# A nanobody against an SMI1/KNR4 protein, side chain by side chain

A tyrosine in a surface loop marks this site on an SMI1/KNR4 family protein from Caudoviricetes, with a phenylalanine and several glutamates nearby. A series of nanobody candidates probed that surface, each built from and compared with the best design so far, the incumbent. Every structure and effect described here was predicted by computation, and none was measured in the lab.

Target sequence: MTEEQFKEVSELIPNVYHELFECKEDIASRFEIPLSELEGLEILYAFYEYEDYSGSATVFYYDPKYQSYFEVRGGHCSCYGLEGQWEPEEIGFHTTFIEYIKRVNYKY

Starting nanobody: QVQLVESGGALVQPGGSLRLSCAASGFTFSIGFMRWYRQAPGKEREWVAGILPSSGDTSYEDSVKGRFTISRDDARNTVYLQMNSLKPEDTAVYYCAAASSSRRYGPRAKEYWGQGTQVTVSS

The two are predicted to dock like this:
Amino acid sequence: MTEEQFKEVSELIPNVYHELFECKEDIASRFEIPLSELEGLEILYAFYEYEDYSGSATVFYYDPKYQSYFEVRGGHCSCYGLEGQWEPEEIGFHTTFIEYIKRVNYKY
Amino acid sequence: QVQLVESGGALVQPGGSLRLSCAASGFTFSIGFMRWYRQAPGKEREWVAGILPSSGDTSYEDSVKGRFTISRDDARNTVYLQMNSLKPEDTAVYYCAAASSSRRYGPRAKEYWGQGTQVTVSS
């Protein structure tokens, strides 16, 4: 990701970690994946909230290997967590990512 | 079973044009994204262009923007790289790569590579 691309993302998403996610390690712990799965990934947005007996999570990251952006979504009831739900889906390249995050308009 | 085959590489003069093809076969599922890479003698392989079949989104390395165009023919399961205004520095082996759009086995999609096609731009 170029310095200019990073600045553009940072203006739209000023805070990376939200609610129950405080760092990259929390993502790995909650999804129950090895931290090595996140090596080299640039976490751009991470939100995990648990209320009213349900959990909801969203993660955006950039993978330099593919030069593209990905989304992971998770959700659960009180009986389970985020385990088994690390299933990245490609959003697109930079311009598409910018349009996508503006359209979905999460709490950044 | 899954196979990617590049074709269309040739010797051309500076300013010339070539169209590379990458035919995919043996896939029983949607291909997630396709990319072109190139490797010049004595250099590391570098990314050139990518396309997302689902949206048609494209992206290019700066040195090829405006000269190269990536496109896809879904009916033929083939991705093309139209290369115009070719320069000697475009001389390289060109590779296509693809990944599955469906992640059924583990946290990352499997990645597939072709054997490459040689492009030489020389007087």

Residues are numbered sequentially along each chain, not by an antibody scheme, and all changes were to the binder. In the starting model, binder residues F33, R35 and E111 gathered around the target's Y66, while L52, D57 and S59 in CDR2 lay against the target's F93.

## CDR3, CDR1 and the target's tyrosine loop

The first candidate carried P107R in CDR3 and was predicted to be deleterious. The proline had rested against the target's E37, and with arginine the binder could not be placed reliably. A positive charge might seem to suit a glutamate, but the rigid proline may have mattered more for the loop's shape. The starting design stayed.

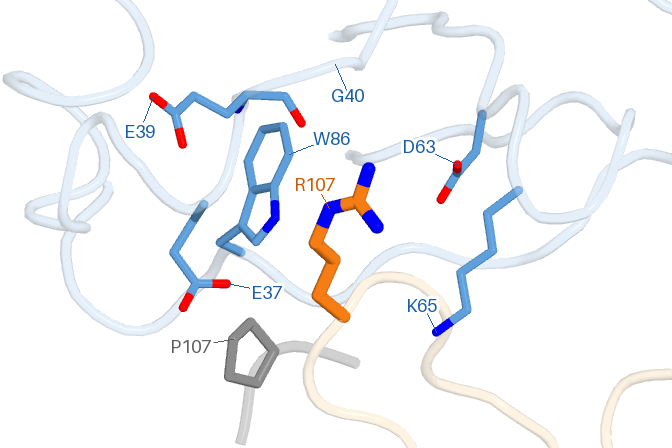
P107R laid onto the earlier pose near target E37, K65 and W86, with the old side chain gray, the new one orange and target residues blue. Throughout, dashed lines are the polar contacts of just the one model drawn; the text follows the consensus of the predictions, so the two can differ.

For F33V in CDR1, the predicted effect was large and positive. Phenylalanine had touched the target's Y66 and E90, whereas valine kept only E90. Meanwhile, binder L52 gained contact with target T96, and binder D57 stopped leaning on target F93. The ring may have been too bulky to let the surfaces settle together. This candidate became the incumbent.

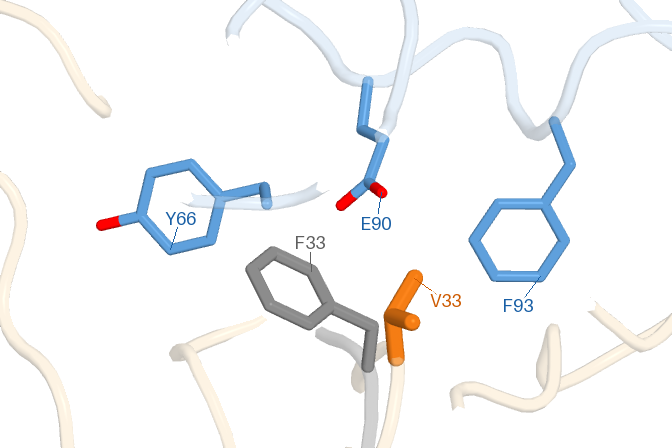
F33V with target Y66, E90 and F93.

E111M, in CDR3, was predicted to be neutral and was not kept. Glutamate had both lain against the target's Y66 and hydrogen-bonded to it, and methionine preserved only the packing. A new hydrogen bond from binder Y105 to target E90 may have offset the loss, or the old bond may have been worth little.

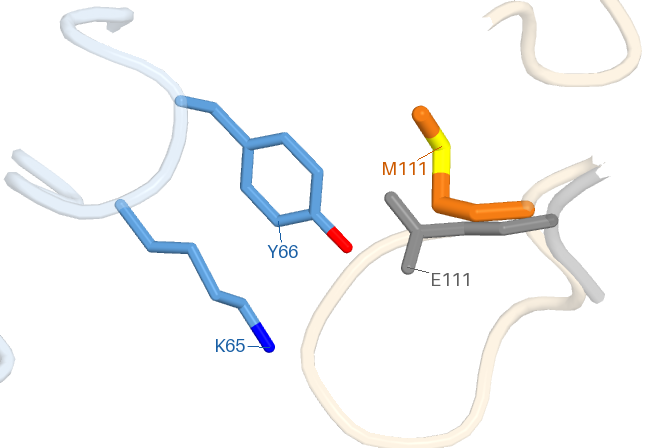
E111M with target K65 and Y66.

At the same position, E111Y had a negative predicted effect. Tyrosine also met the target's Y66 without the hydrogen bond, but binder L52 came away from target G92 and F93. The stiff ring perhaps nudged CDR2 out of place. Glutamate remained.

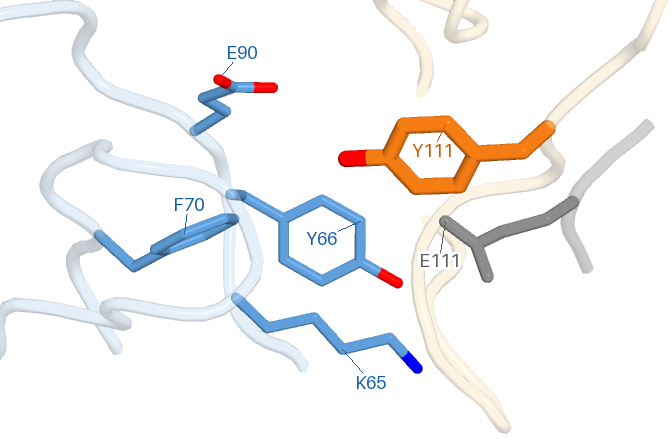
E111Y with target K65, Y66, F70 and E90.

Back in CDR1, V33R was predicted to be strongly deleterious. Valine's contact with the target's E90 gave way to a complex with no dependable arrangement. Although arginine could in principle pair with that glutamate, there was probably too little room for it, and valine stayed.

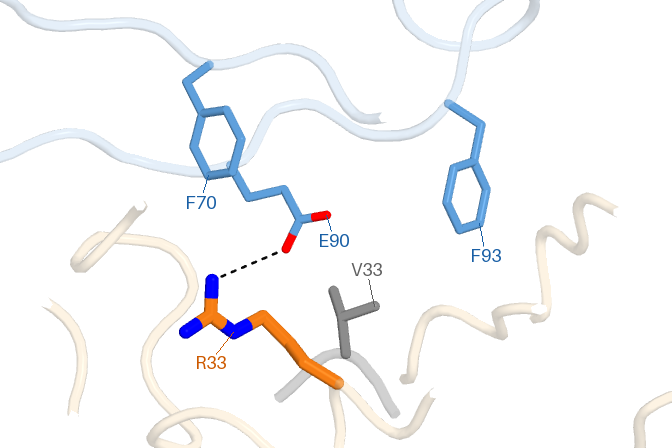
V33R with target F70, E90 and F93.

## Along CDR3 and the acidic surface

The next candidate combined S101R and S102G in CDR3 and was predicted to be beneficial. Neither serine had held a steady contact, nor did the new arginine, while the glycine just brushed the target's E89. Binder Y105 gained a hydrogen bond to target E90. Extra positive charge near an acidic surface or a more pliable backbone could have helped, but neither change could be credited alone. Both were carried forward.

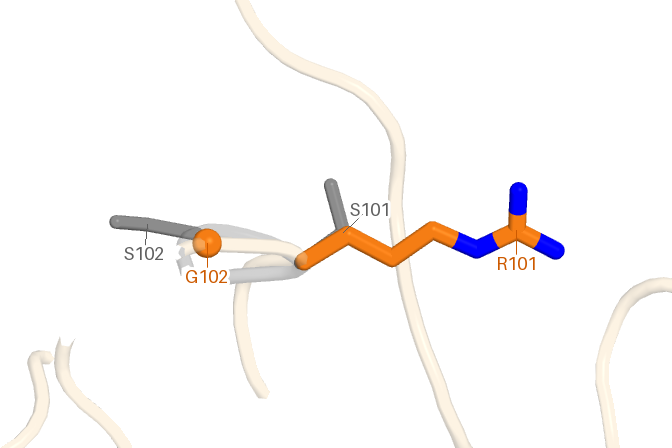
S101R and S102G, with no target residue close enough to be drawn.

Pairing G50L in CDR2 with P107Y in CDR3 gave a strongly negative predicted effect. The glycine had only grazed the target's F93, and the proline its E37, yet replacing them left no trustworthy model of the complex. Crowding or a reshaped backbone at either position could have been responsible. The pair was dropped.

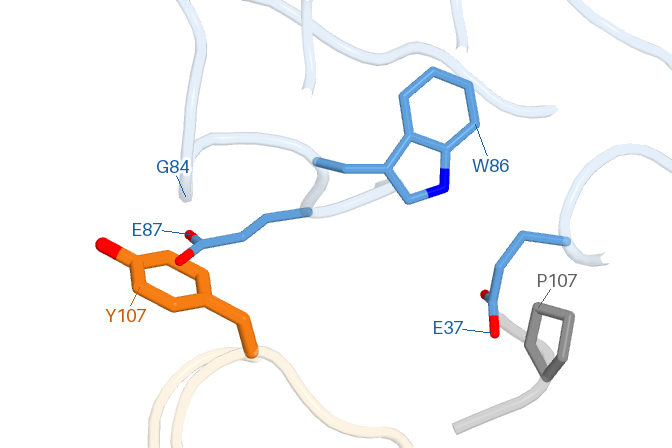
P107Y laid onto the earlier pose, with target E37, G84, W86 and E87.

Y105F removed a hydroxyl group from CDR3 and was predicted to be deleterious. Tyrosine had nestled against the target's F70 and E90, hydrogen-bonded to E90, and formed a backbone-to-backbone hydrogen bond with target P88. Phenylalanine lay against target Y66 instead, and binder E111 lost the salt bridge it made with target K65 in the incumbent. The hydroxyl apparently helped position the ring, and tyrosine was retained.

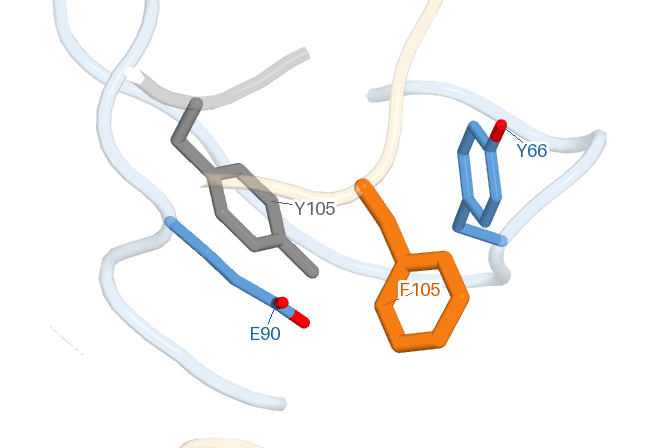
Y105F with target Y66 and E90, the old binder laid onto the new pose.

Further along CDR3, the predicted effect of R108S was negative. Arginine had lain alongside the target's E37 and formed a salt bridge with it, while serine found no lasting partner. Losing both reach and charge was the likely cost, and the incumbent stood.

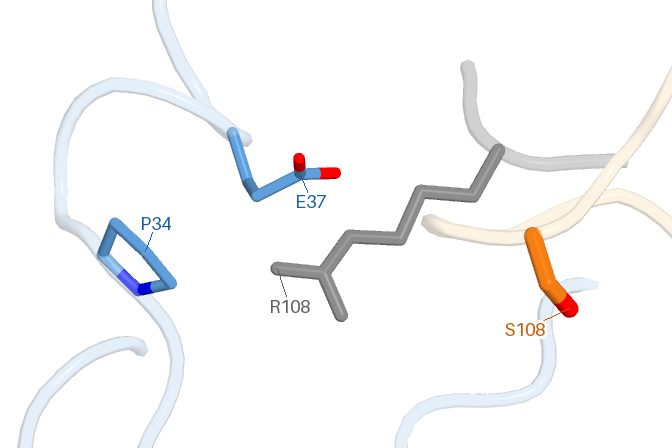
R108S with target P34 and E37.

R103F, in the same loop, was predicted to be highly deleterious. Little differed locally: arginine had skimmed the target's E87 and P88, and phenylalanine still skimmed E87. However, target K65 lost both its backbone hydrogen bond with binder framework residue Y37 and its salt bridge with binder E111. The arginine's charge may have helped orient the wider interface, and it stayed.

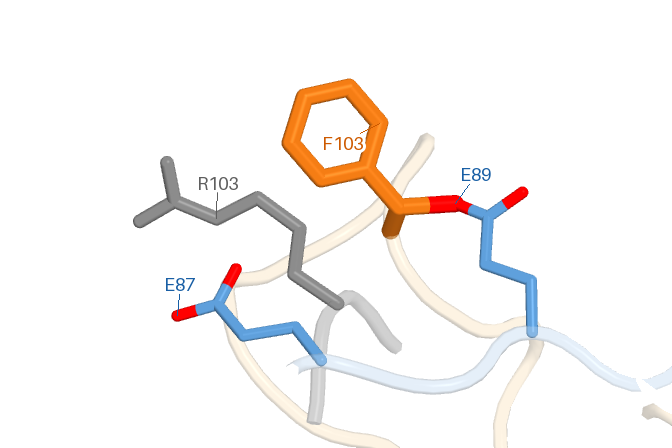
R103F with target E87 and E89.

## The base of CDR3

E111Q was predicted to be beneficial and gave the new incumbent. Glutamine stayed against the target's Y66 but gave up glutamate's hydrogen bond to it and the salt bridge with target K65. The binder also shifted: its R104 lost a salt bridge with target E87, and its Y105 lost contact with target F70 and the backbone bond to P88. These losses did not explain the gain. Removing a negative charge near an acidic target might have helped, but methionine had done that without benefit in an earlier background, so glutamine's polar amide or the altered CDR3 may also have mattered.

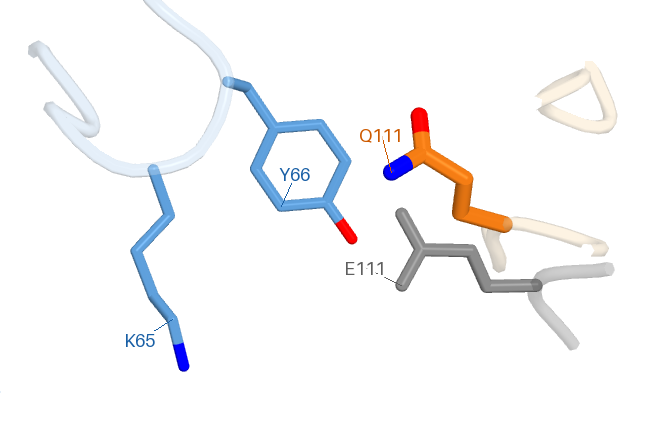
E111Q with target K65 and Y66.

With Q111Y, the predicted effect was large and negative. Where glutamine had rested on the target's Y66, tyrosine left the binder without a convincing placement. Tyrosine had now fared poorly here in two backgrounds, suggesting that a slender, flexible side chain fitted better than a ring. Glutamine was kept.

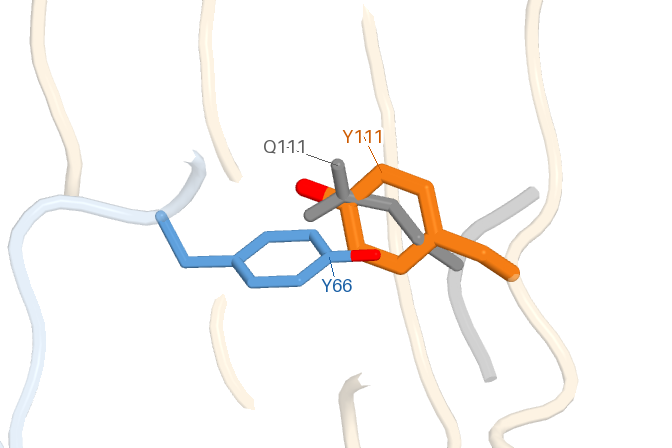
Q111Y with target Y66.

## CDR2 and the arginines of CDR3

I51W in CDR2 was predicted to be deleterious and was set aside. Both side chains made only glancing contact with the target's F93, but the binder moved, and its R104 lost both packing and a salt bridge with target E89. Tryptophan's bulk seemingly disturbed the fit without adding useful contact.

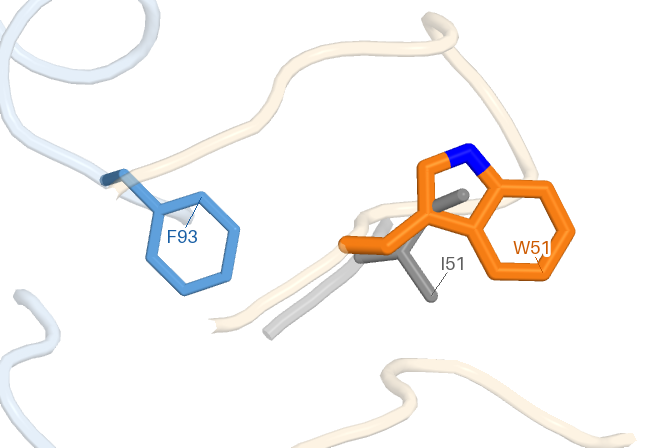
I51W with target F93.

Together, R104N and R108K in CDR3 had a negative predicted effect. In the incumbent, these arginines had packed and formed salt bridges with the target's E89 and E87, respectively. Asparagine instead made a backbone-to-backbone hydrogen bond with target P88, lysine scarcely reached target E37, and binder P107 settled against that same glutamate. The new contacts probably failed to repay the lost salt bridges, though the two changes could not be judged separately. Neither was kept.

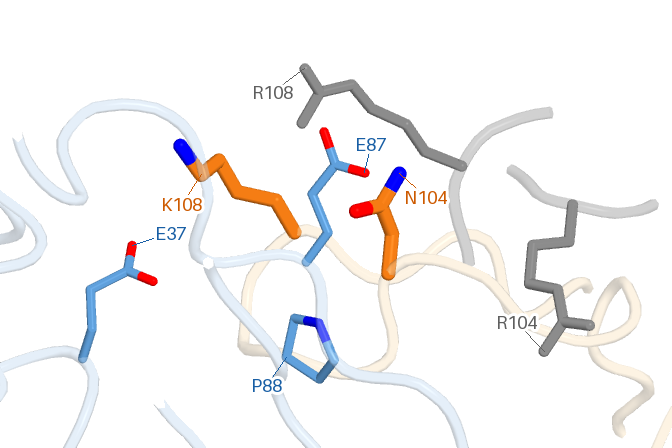
R104N and R108K with target E37, E87 and P88, the old binder laid onto the new pose.

A candidate with D57S in CDR2 and R104G in CDR3 was predicted to be deleterious. Aspartate's hydrogen bond to the target's T96 was replaced by faint serine contacts with target F93 and T96. Glycine offered no steady substitute for arginine's packing and salt bridge with target E89. Either loss could have accounted for the result, and the incumbent remained.

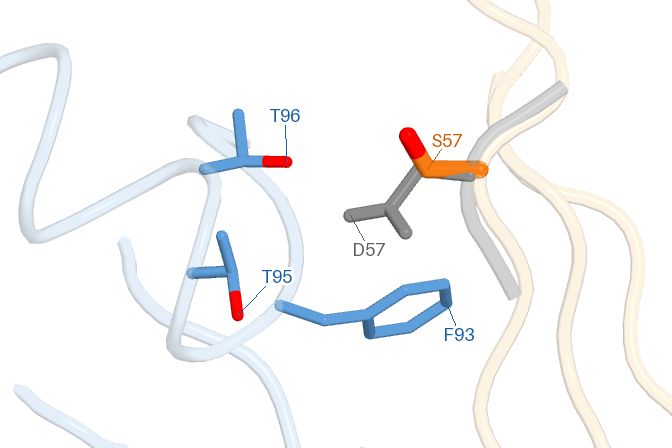
D57S with target F93, T95 and T96.

The predicted effect of R101Q in CDR3 was negative, so arginine stayed. It had only lightly touched the target's E89, and glutamine made no consistent contact. So slight a contact explained little, but attraction between arginine and the acidic surface may have acted at a distance.

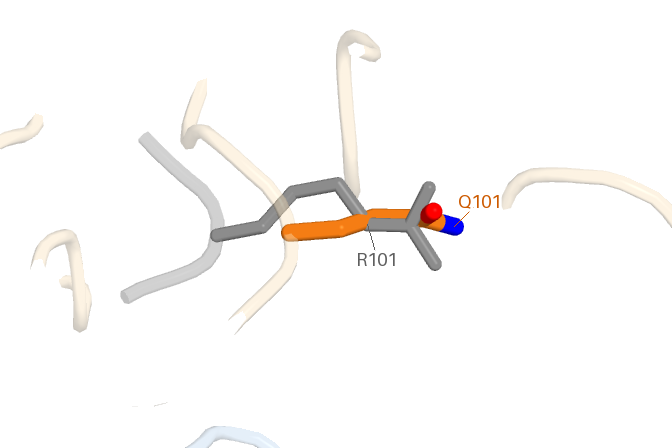
R101Q, with no target residue close enough to be drawn.

## CDR1 beside the target's E90 and F93

V33Y was predicted to be strongly deleterious and was not adopted. Valine had fitted against the target's E90 and F93, whereas tyrosine yielded no reliable binding geometry. With phenylalanine, arginine and tyrosine all well behind valine, limited space was the simplest inference.

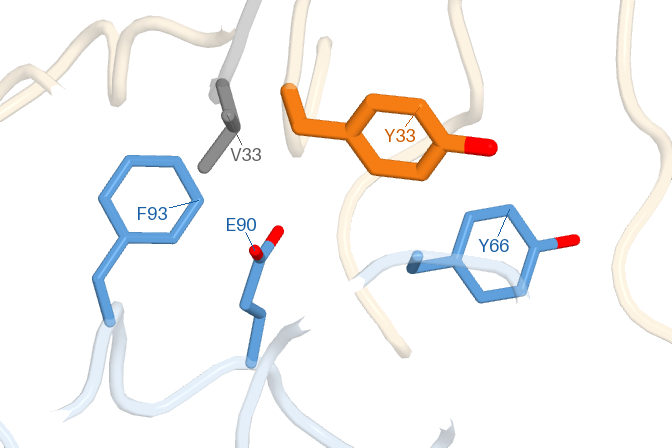
V33Y with target Y66, E90 and F93.

## The interface as a whole

The best design carried F33V, S101R, S102G and E111Q. Their combined predicted effect relative to the start was large and positive, although confidence in the modelled interface was only moderate.

Final nanobody: QVQLVESGGALVQPGGSLRLSCAASGFTFSIGVMRWYRQAPGKEREWVAGILPSSGDTSYEDSVKGRFTISRDDARNTVYLQMNSLKPEDTAVYYCAAASRGRRYGPRAKQYWGQGTQVTVSS

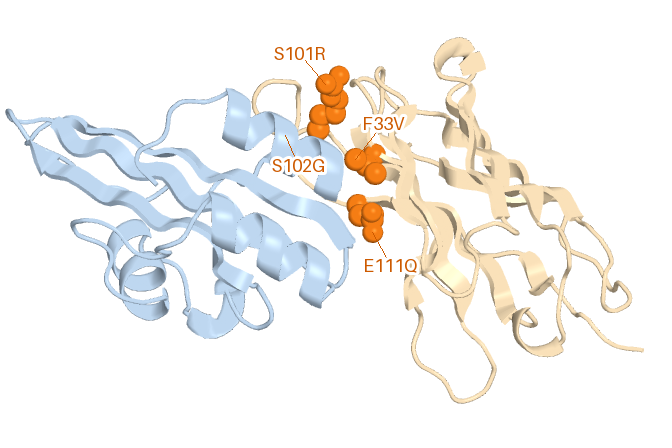
The final complex, with the target pale blue, the binder pale orange and side chains that differ from the start as orange spheres.

Around the target's tyrosine loop, the predictions favored a compact valine at binder position 33, against target E90 and F93, and a flexible, uncharged glutamine at 111, against target Y66. Binder R35 lay on that tyrosine, hydrogen-bonded to its backbone and formed a salt bridge with target E90. From the framework, Y37 bonded to the backbone of target K65 and W47 rested on target Q67. In CDR2, L52 and S59 covered target F93, and D57 hydrogen-bonded to target T96. Of these supporting residues, only D57 was varied, and never alone.

Toward the target's E87 and E89, the predictions favored an arginine-rich CDR3, with R104 and R108 making salt bridges and R101 and R103 nearby. They also favored keeping the binder's tyrosine at 105 and proline at 107. They argued against giving up those arginines, putting tryptophan at 51 or tyrosine at 111, and, most consistently, placing a large side chain at 33.